User: The target is a lipocalin-like protein from Flavobacteriaceae.

Target: MSFNQSKIAELQGTYYSVENGFERWSIMELSENGIFIYKYGLSACQAEITGTYSIENNRIRFKNDKEFTKEYLESERESLVKLDSTFAGIEIPIYPDLSLTEWKIKKNSIKPISEIDSGCITEKGKHIKR

Starting minibinder: MKFYLNGRPISPLFSFVYQHAFRIVKNNPTEESIDEARELLRKIAKKLGGISDEDVEREIEIIRRAVAQ

Co-folded model of the target and the binder:
Amino acid sequence: MSFNQSKIAELQGTYYSVENGFERWSIMELSENGIFIYKYGLSACQAEITGTYSIENNRIRFKNDKEFTKEYLESERESLVKLDSTFAGIEIPIYPDLSLTEWKIKKNSIKPISEIDSGCITEKGKHIKR
Amino acid sequence: MKFYLNGRPISPLFSFVYQHAFRIVKNNPTEESIDEARELLRKIAKKLGGISDEDVEREIEIIRRAVAQ
Repeated sequence: MSFNQSKIAELQGTYYSVENGFERWSIMELSENGIFIYKYGLSACQAEITGTYSIENNRIRFKNDKEFTKEYLESERESLVKLDSTFAGIEIPIYPDLSLTEWKIKKNSIKPISEIDSGCITEKGKHIKR
Repeated sequence: MKFYLNGRPISPLFSFVYQHAFRIVKNNPTEESIDEARELLRKIAKKLGGISDEDVEREIEIIRRAVAQ
């Protein structure tokens, strides 16, 4: 087992934000195969972001899958305008790009080093493995 | 990708409008902006179905609380 595989084996799991506001959640799933799934929401302002992660210098680095590209979001906006043209002024939602920050690793918790802008939520809190 | 509200599946398009409605109130927390947000949520709810006026009022209260923090 390589050094990196050993670190991933210890880190893998599901981490839940300790700061759970009314109708708010933030959950980071780190799999053994280097895949992450980040789930967050404030009621209907929600999403699931996926991609890959790696460990470097006791930090977690992320690469988002390109599911929420500008092209995809513009296509969804066009669908909205087809429902009703008065939605033409709706701004494109903000979804987090986890590659813009790193998360630091503690014994049984992880935490973003800098704030993550998720649109309705600015996430910066500790997530505990459960 | 699946989106849920109170355990019920909802369209991602509701979430699109919801984030915009939230931003309207957050940028200018007045009763006028809240009324604008309410009208947007009611409009998309009517187009999509499955989301009642009561649901919209509940979401407006959530937005009020979230912005006030």

Expert: All structures are modelled, and binding effects are predicted from them rather than measured.

User: What does F16Y+H20Y+E59L do? Binder Phe16 touches target Leu73, Glu76, Arg77 and Pro93, while binder His20 and Glu59 hydrogen-bond to target Glu91 and Ser43.

Expert: Predicted binding is essentially unchanged, so the start remains the working design. Binder Tyr16 bonds to the target's Leu73 backbone, perhaps offsetting the two hydrogen bonds lost.

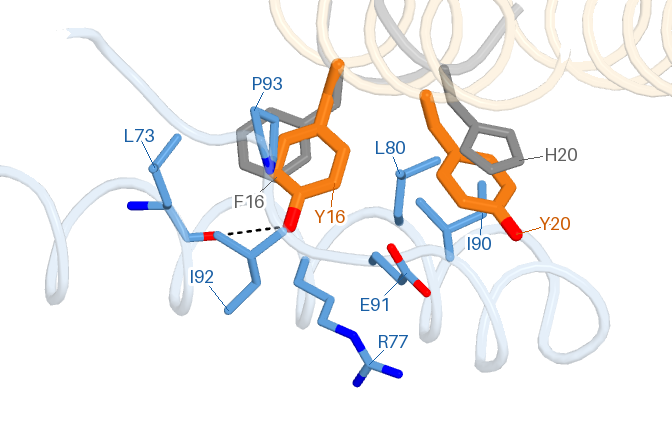
F16Y and H20Y near target Leu73 and Glu91, with old side chains gray, new ones orange and target residues blue. Dashes in these pictures mark polar contacts in a single prediction; the description keeps to bonds found in a majority of the models.

User: And R23K+E59H? Binder Arg23 forms a salt bridge with target Glu91.

Expert: The pair is predicted to be neutral. The bridge disappears, but histidine preserves the bond to target Ser43, and new loop contacts may compensate.

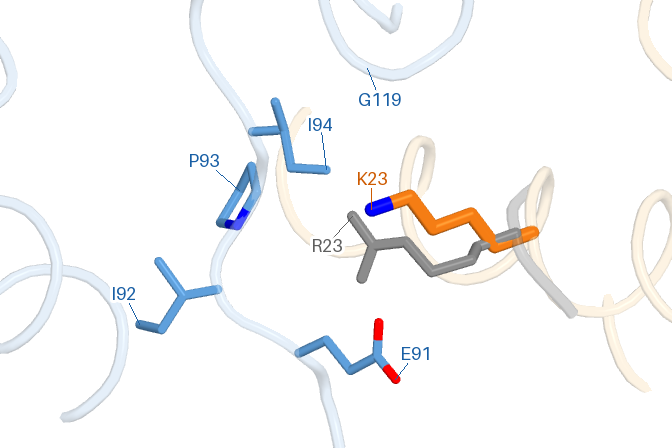
R23K near target Glu91 and Ile94.

User: F16D+Y18I replaces the ring beside target Glu76 and another against target Ala44 and Cys45. What happens?

Expert: Predicted binding is reduced. Isoleucine keeps the tyrosine's partners, so the likelier cause is aspartate, which sheds packing and brings negative charge near target Glu76.

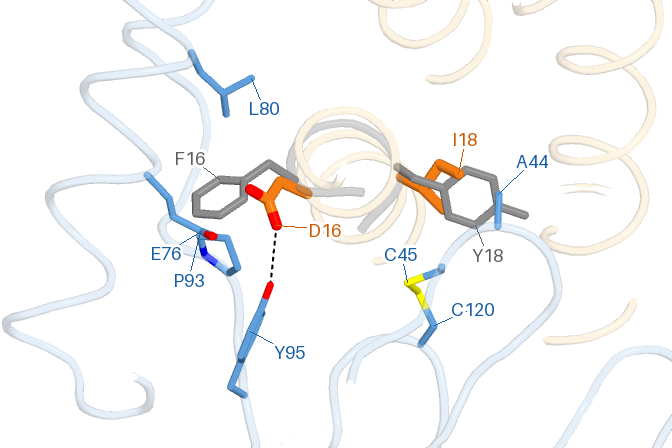
F16D and Y18I near target Glu76 and Cys45.

User: What about M1Y+F14G? Binder Met1 touches target Ala47 and Phe68, and binder Phe14 touches target Ala44.

Expert: It brings a large predicted loss. Tyrosine still reaches target Phe68, but glycine makes no lasting contact and may destabilize the first helix.

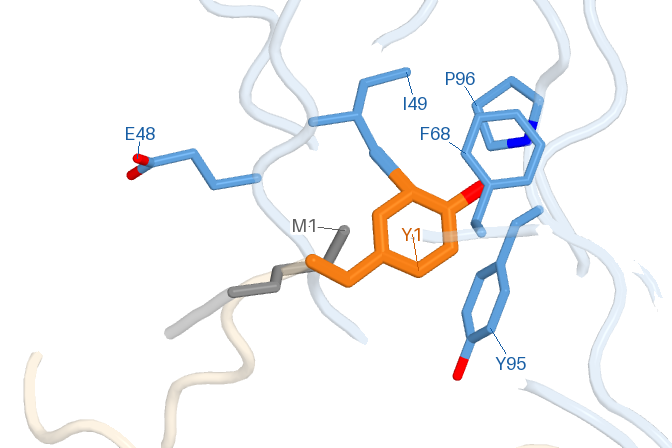
M1Y near target Phe68 and Tyr95, with the old binder overlaid on the new pose.

User: And Y4F+I44K? Binder Tyr4 bonds through its backbone to target Gln46, and binder Ile44 meets target Phe87.

Expert: This comes out far behind in the prediction. The backbone bond survives. Lysine bonds to target Thr86, but its charge probably suits this greasy patch poorly.

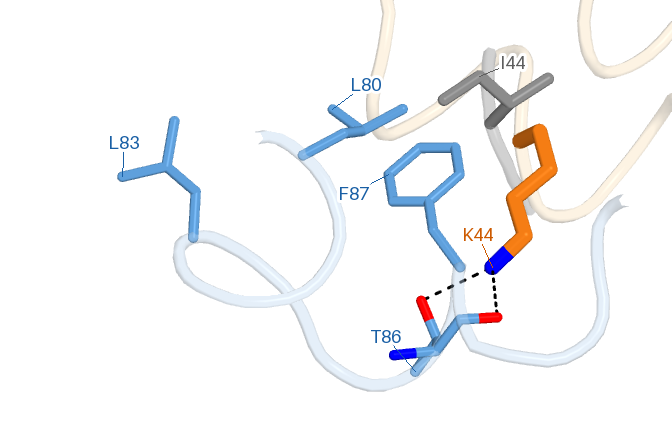
I44K near target Thr86 and Phe87.

User: M1Q+Y4G+L48F changes the residues holding target Phe68 and Gln46, plus one grazing target Leu83. How does it fare?

Expert: It is predicted to bind more weakly. Phenylalanine settles against target Leu83, but the binder's opening loop releases target Gln46, Ala47 and Phe68, which likely costs more.

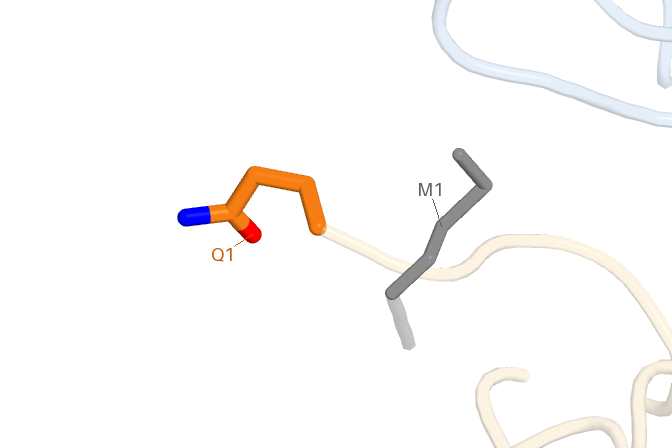
M1Q, with the old binder overlaid on the new pose.

User: What about F16L+I62V? Binder Phe16 lies along a target helix, and binder Ile62 touches target Phe22, Glu23 and Ser43.

Expert: The result is a predicted loss. Leucine misses target Leu73 and Arg77, and valine retains only target Phe22, suggesting that the smaller side chains underfill their sites.

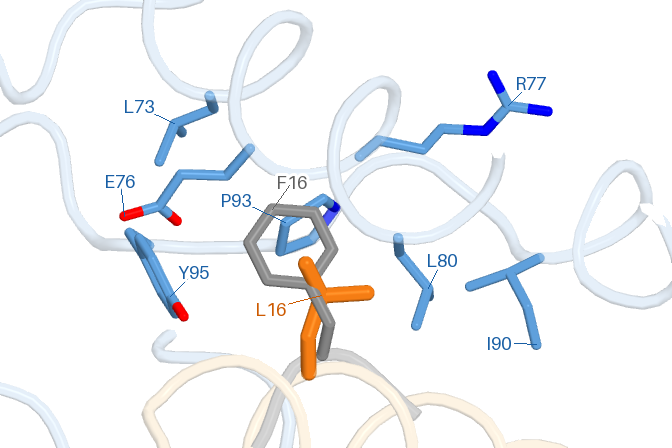
F16L near target Leu73, Glu76 and Pro93.

User: And Y4F+Y18F, where the tyrosines contact target Gln46, Ala44 and Cys45?

Expert: Predicted binding is improved, and this becomes the working design. Both rings keep their partners, while binder Phe16 adds target Leu80 and Ile90. Dropping the hydroxyls may ease burial, though neither mutation is isolated.

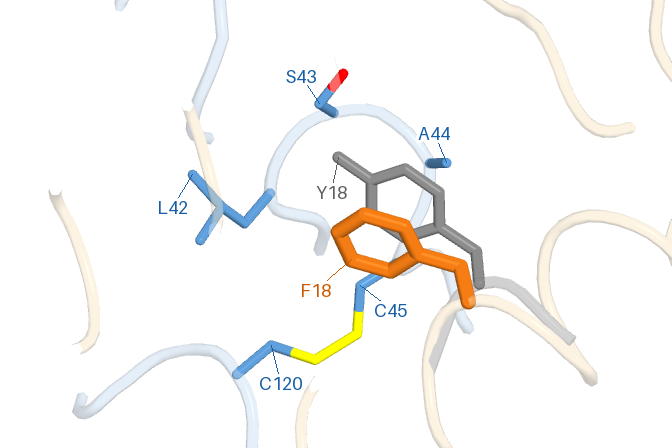
Y18F near target Ala44 and Cys45.

User: What does H20Y+K26R+I44V do? Binder His20 and Lys26 bond to the target backbone at Glu91 and Gly119, and binder Ile44 touches target Phe87.

Expert: Predicted binding stays about level, so the variant is set aside. Arginine adds a salt bridge to target Asp117, possibly balancing the histidine's lost bond, and valine keeps its neighbor.

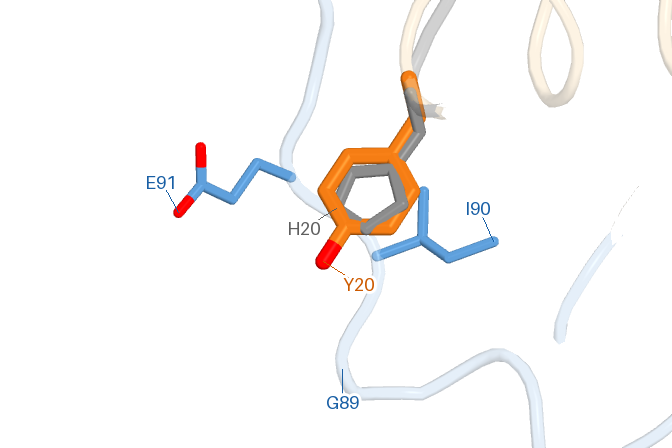
H20Y near target Ile90 and Glu91.

User: And L13N+Q19L? Binder Leu13 touches target Glu76, Ser79 and Leu80, and binder Gln19 touches target Cys45 and Pro93.

Expert: Predicted binding is sharply reduced. Asparagine bonds to target Ser79 and leucine keeps the glutamine's partners, but binder His20 loses target Glu91. A polar group against target Leu80 may also be costly.

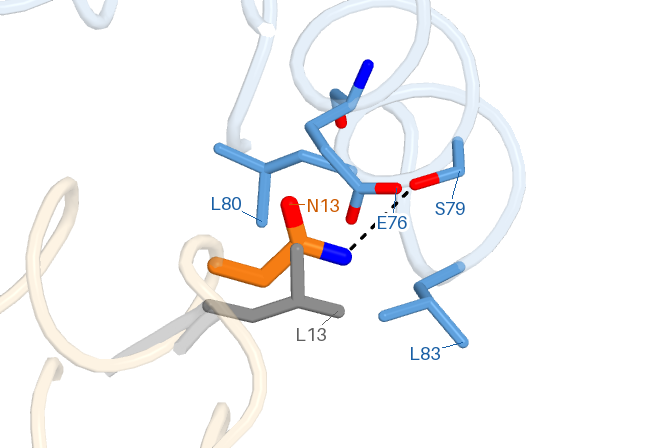
L13N near target Ser79 and Leu80.

User: In Q19H+L40I+K43R, the old residues contact target Cys45 and Pro93, Ile90, and Thr86 and Phe87, respectively. What follows?

Expert: The combination is predicted to be deleterious. Histidine bonds to the target's Glu91 backbone and arginine pairs with target Asp84. However, isoleucine makes little contact and binder Phe16 loses packing, which may outweigh both.

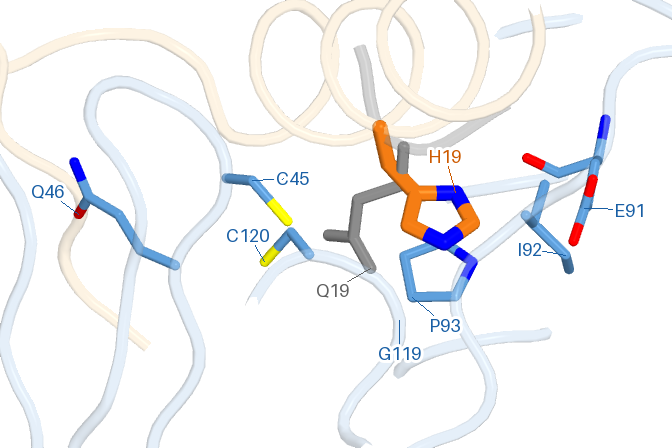
Q19H near target Cys45, Glu91 and Pro93.

User: What about N6R+F18S+K43R? Binder Asn6 has no stable partner, while the phenylalanine touches target Ala44 and Cys45, and the lysine target Thr86 and Phe87.

Expert: It comes out ahead in the prediction and becomes the working design. Binder Arg6 bonds to target Ser43, and binder Arg43 forms a salt bridge with target Asp84. Together these plausibly outweigh serine's reduced packing.

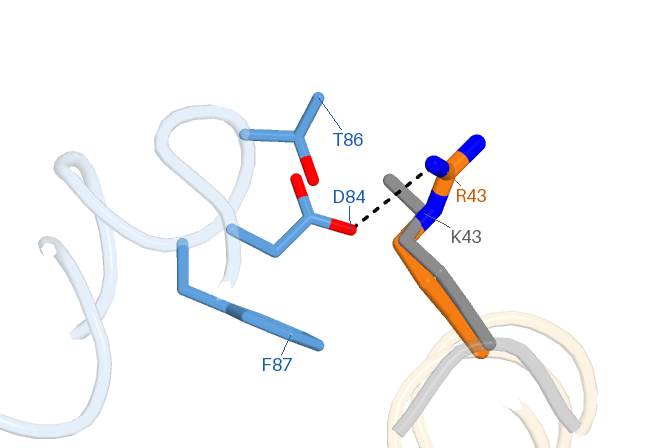
K43R near target Asp84, Thr86 and Phe87.

User: L13Y+F16L+R43G replaces that bridging arginine and two residues against target Glu76 and Leu80. What happens?

Expert: The variant is predicted to bind much more weakly. Tyrosine reaches target Leu83, but leucine covers less than the ring did and glycine abandons the bridge, probably weakening two anchors at once.

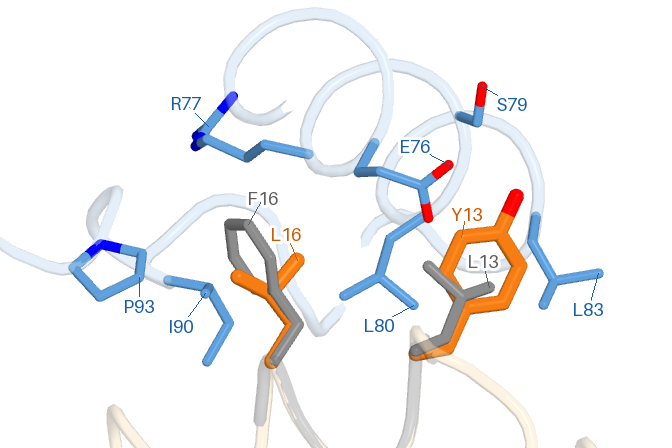
F16L and L13Y near target Glu76, Leu80 and Leu83.

User: And I44F+E59P? Binder Ile44 touches target Leu80 and Phe87, and binder Glu59 bonds to target Ser43 and Ala44.

Expert: Predicted binding is reduced. Phenylalanine adds contact with target Leu83 and Asp84, but proline forfeits both hydrogen bonds and may distort the third helix.

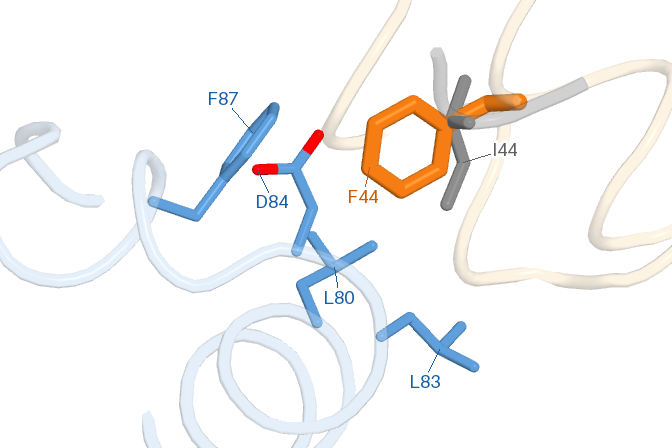
I44F near target Leu83 and Phe87.

User: What about R6G+P12I? Binder Arg6 bonds to target Ser43, and binder Pro12 skims target Tyr72 and Glu76.

Expert: This falls behind in the prediction. Isoleucine sits more firmly on both neighbors, but glycine loses the bond and may loosen the loop.

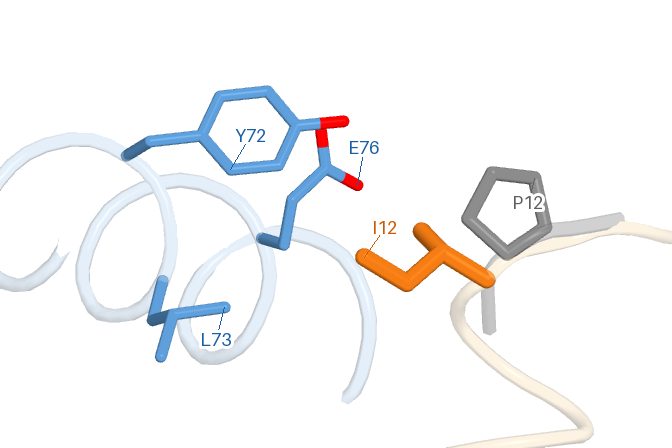
P12I near target Tyr72 and Glu76.

User: And I10H+A66W, where the old residues only brush target Gln46 and Leu42?

Expert: It gives a predicted loss. Histidine finds no stable partner, while tryptophan lies against target Leu42 and Ile121 and bonds to the target's Cys120 backbone. The contacts do not readily explain the result.

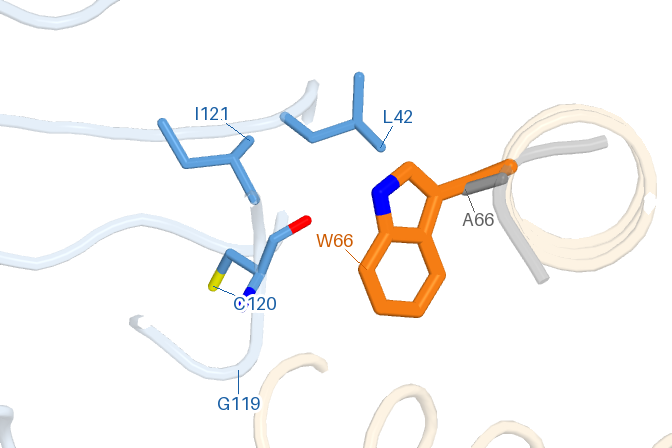
A66W near target Leu42, Cys120 and Ile121.

User: How does M1V+F3E+E59H fare? The old residues contact target Glu48 and Tyr72, Gln46 and Ala47, and Ser43 and Ala44, respectively.

Expert: Weaker binding is predicted. Histidine preserves the hydrogen bonds, so the opening loop is the likelier cause: valine shifts to target Phe22, binder Glu3 detaches, and the backbone bond to target Gln46 breaks.

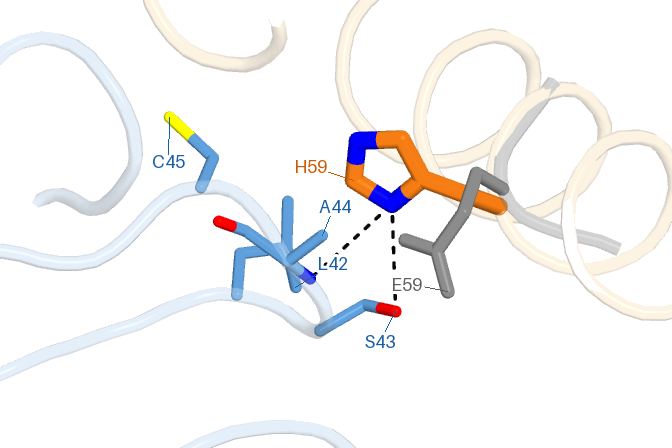
E59H near target Ser43 and Ala44.

User: And S15P+Q19H? Both old residues bond to the target's Gln46 backbone; serine also bonds to target Ala44, and glutamine touches target Cys45 and Pro93.

Expert: The pair is predicted to bind more tightly and becomes the working design. Proline makes little contact, but histidine bonds to target Tyr40 and nestles among target Cys45, Pro93 and Cys120. Q19H sits differently in the earlier losing variant, so its value may depend on its neighbors.

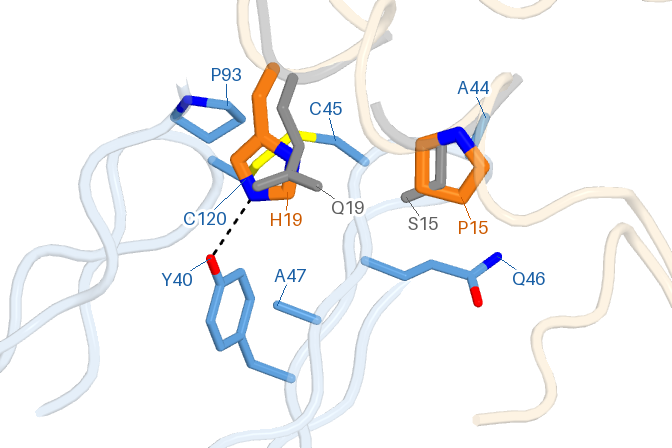
Q19H and S15P near target Tyr40, Cys45 and Gln46.

User: What about K26E+R43N+R65M? The old residues bond to target Gly119, bridge to target Asp84 and graze target Glu23, respectively.

Expert: They are predicted to be strongly deleterious together. Glutamate loses the bond, asparagine keeps only target Phe87, and methionine has no lasting partner. Removing positive charge near acidic target residues probably contributes.

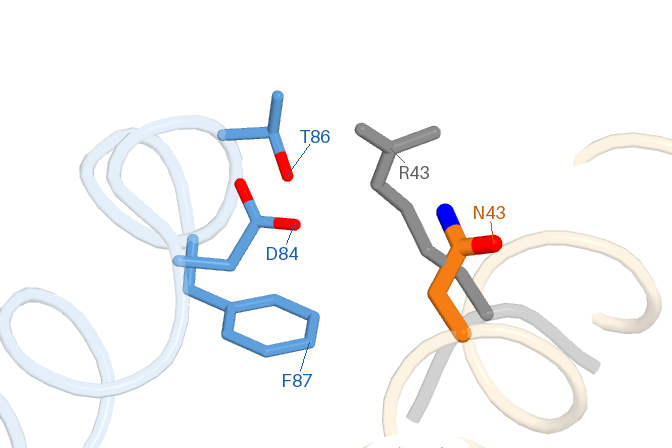
R43N near target Asp84, Thr86 and Phe87.

User: Which design is best overall?

Expert: The one carrying Y4F+N6R+S15P+Y18S+Q19H+K43R, which has a confidently modelled interface and is predicted to bind far more tightly than the start.

Final design: MKFFLRGRPISPLFPFVSHHAFRIVKNNPTEESIDEARELLRRIAKKLGGISDEDVEREIEIIRRAVAQ

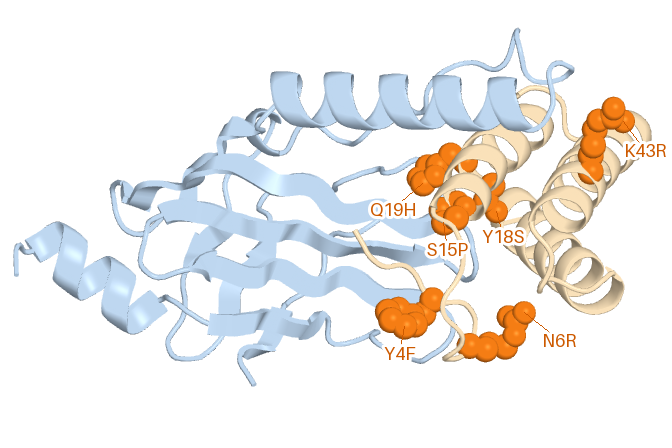
The final complex, with the target pale blue, the binder pale orange and mutated side chains as orange spheres.

User: What does this target want from a binder?

Expert: The predictions favor an aromatic ring at binder position 16, against target Leu73, Leu80 and Pro93, supported by hydrophobic residues at binder positions 13 and 44. They also favor an opening loop with bulky nonpolar residues at positions 1 and 3 and a backbone bond from position 4 to target Gln46.

The favored polar contacts are binder Arg43 with target Asp84, binder Arg6 and Glu59 with target Ser43, and binder His19, accompanied by Pro15, with target Tyr40. Binder position 18 need not be aromatic.

The predictions disfavor aspartate or leucine at binder position 16, lysine at 44, proline at 59, glycine in place of contacting residues, and stripping positive charge from 26 and 43. Because every variant combines mutations, these single-position preferences remain inferences.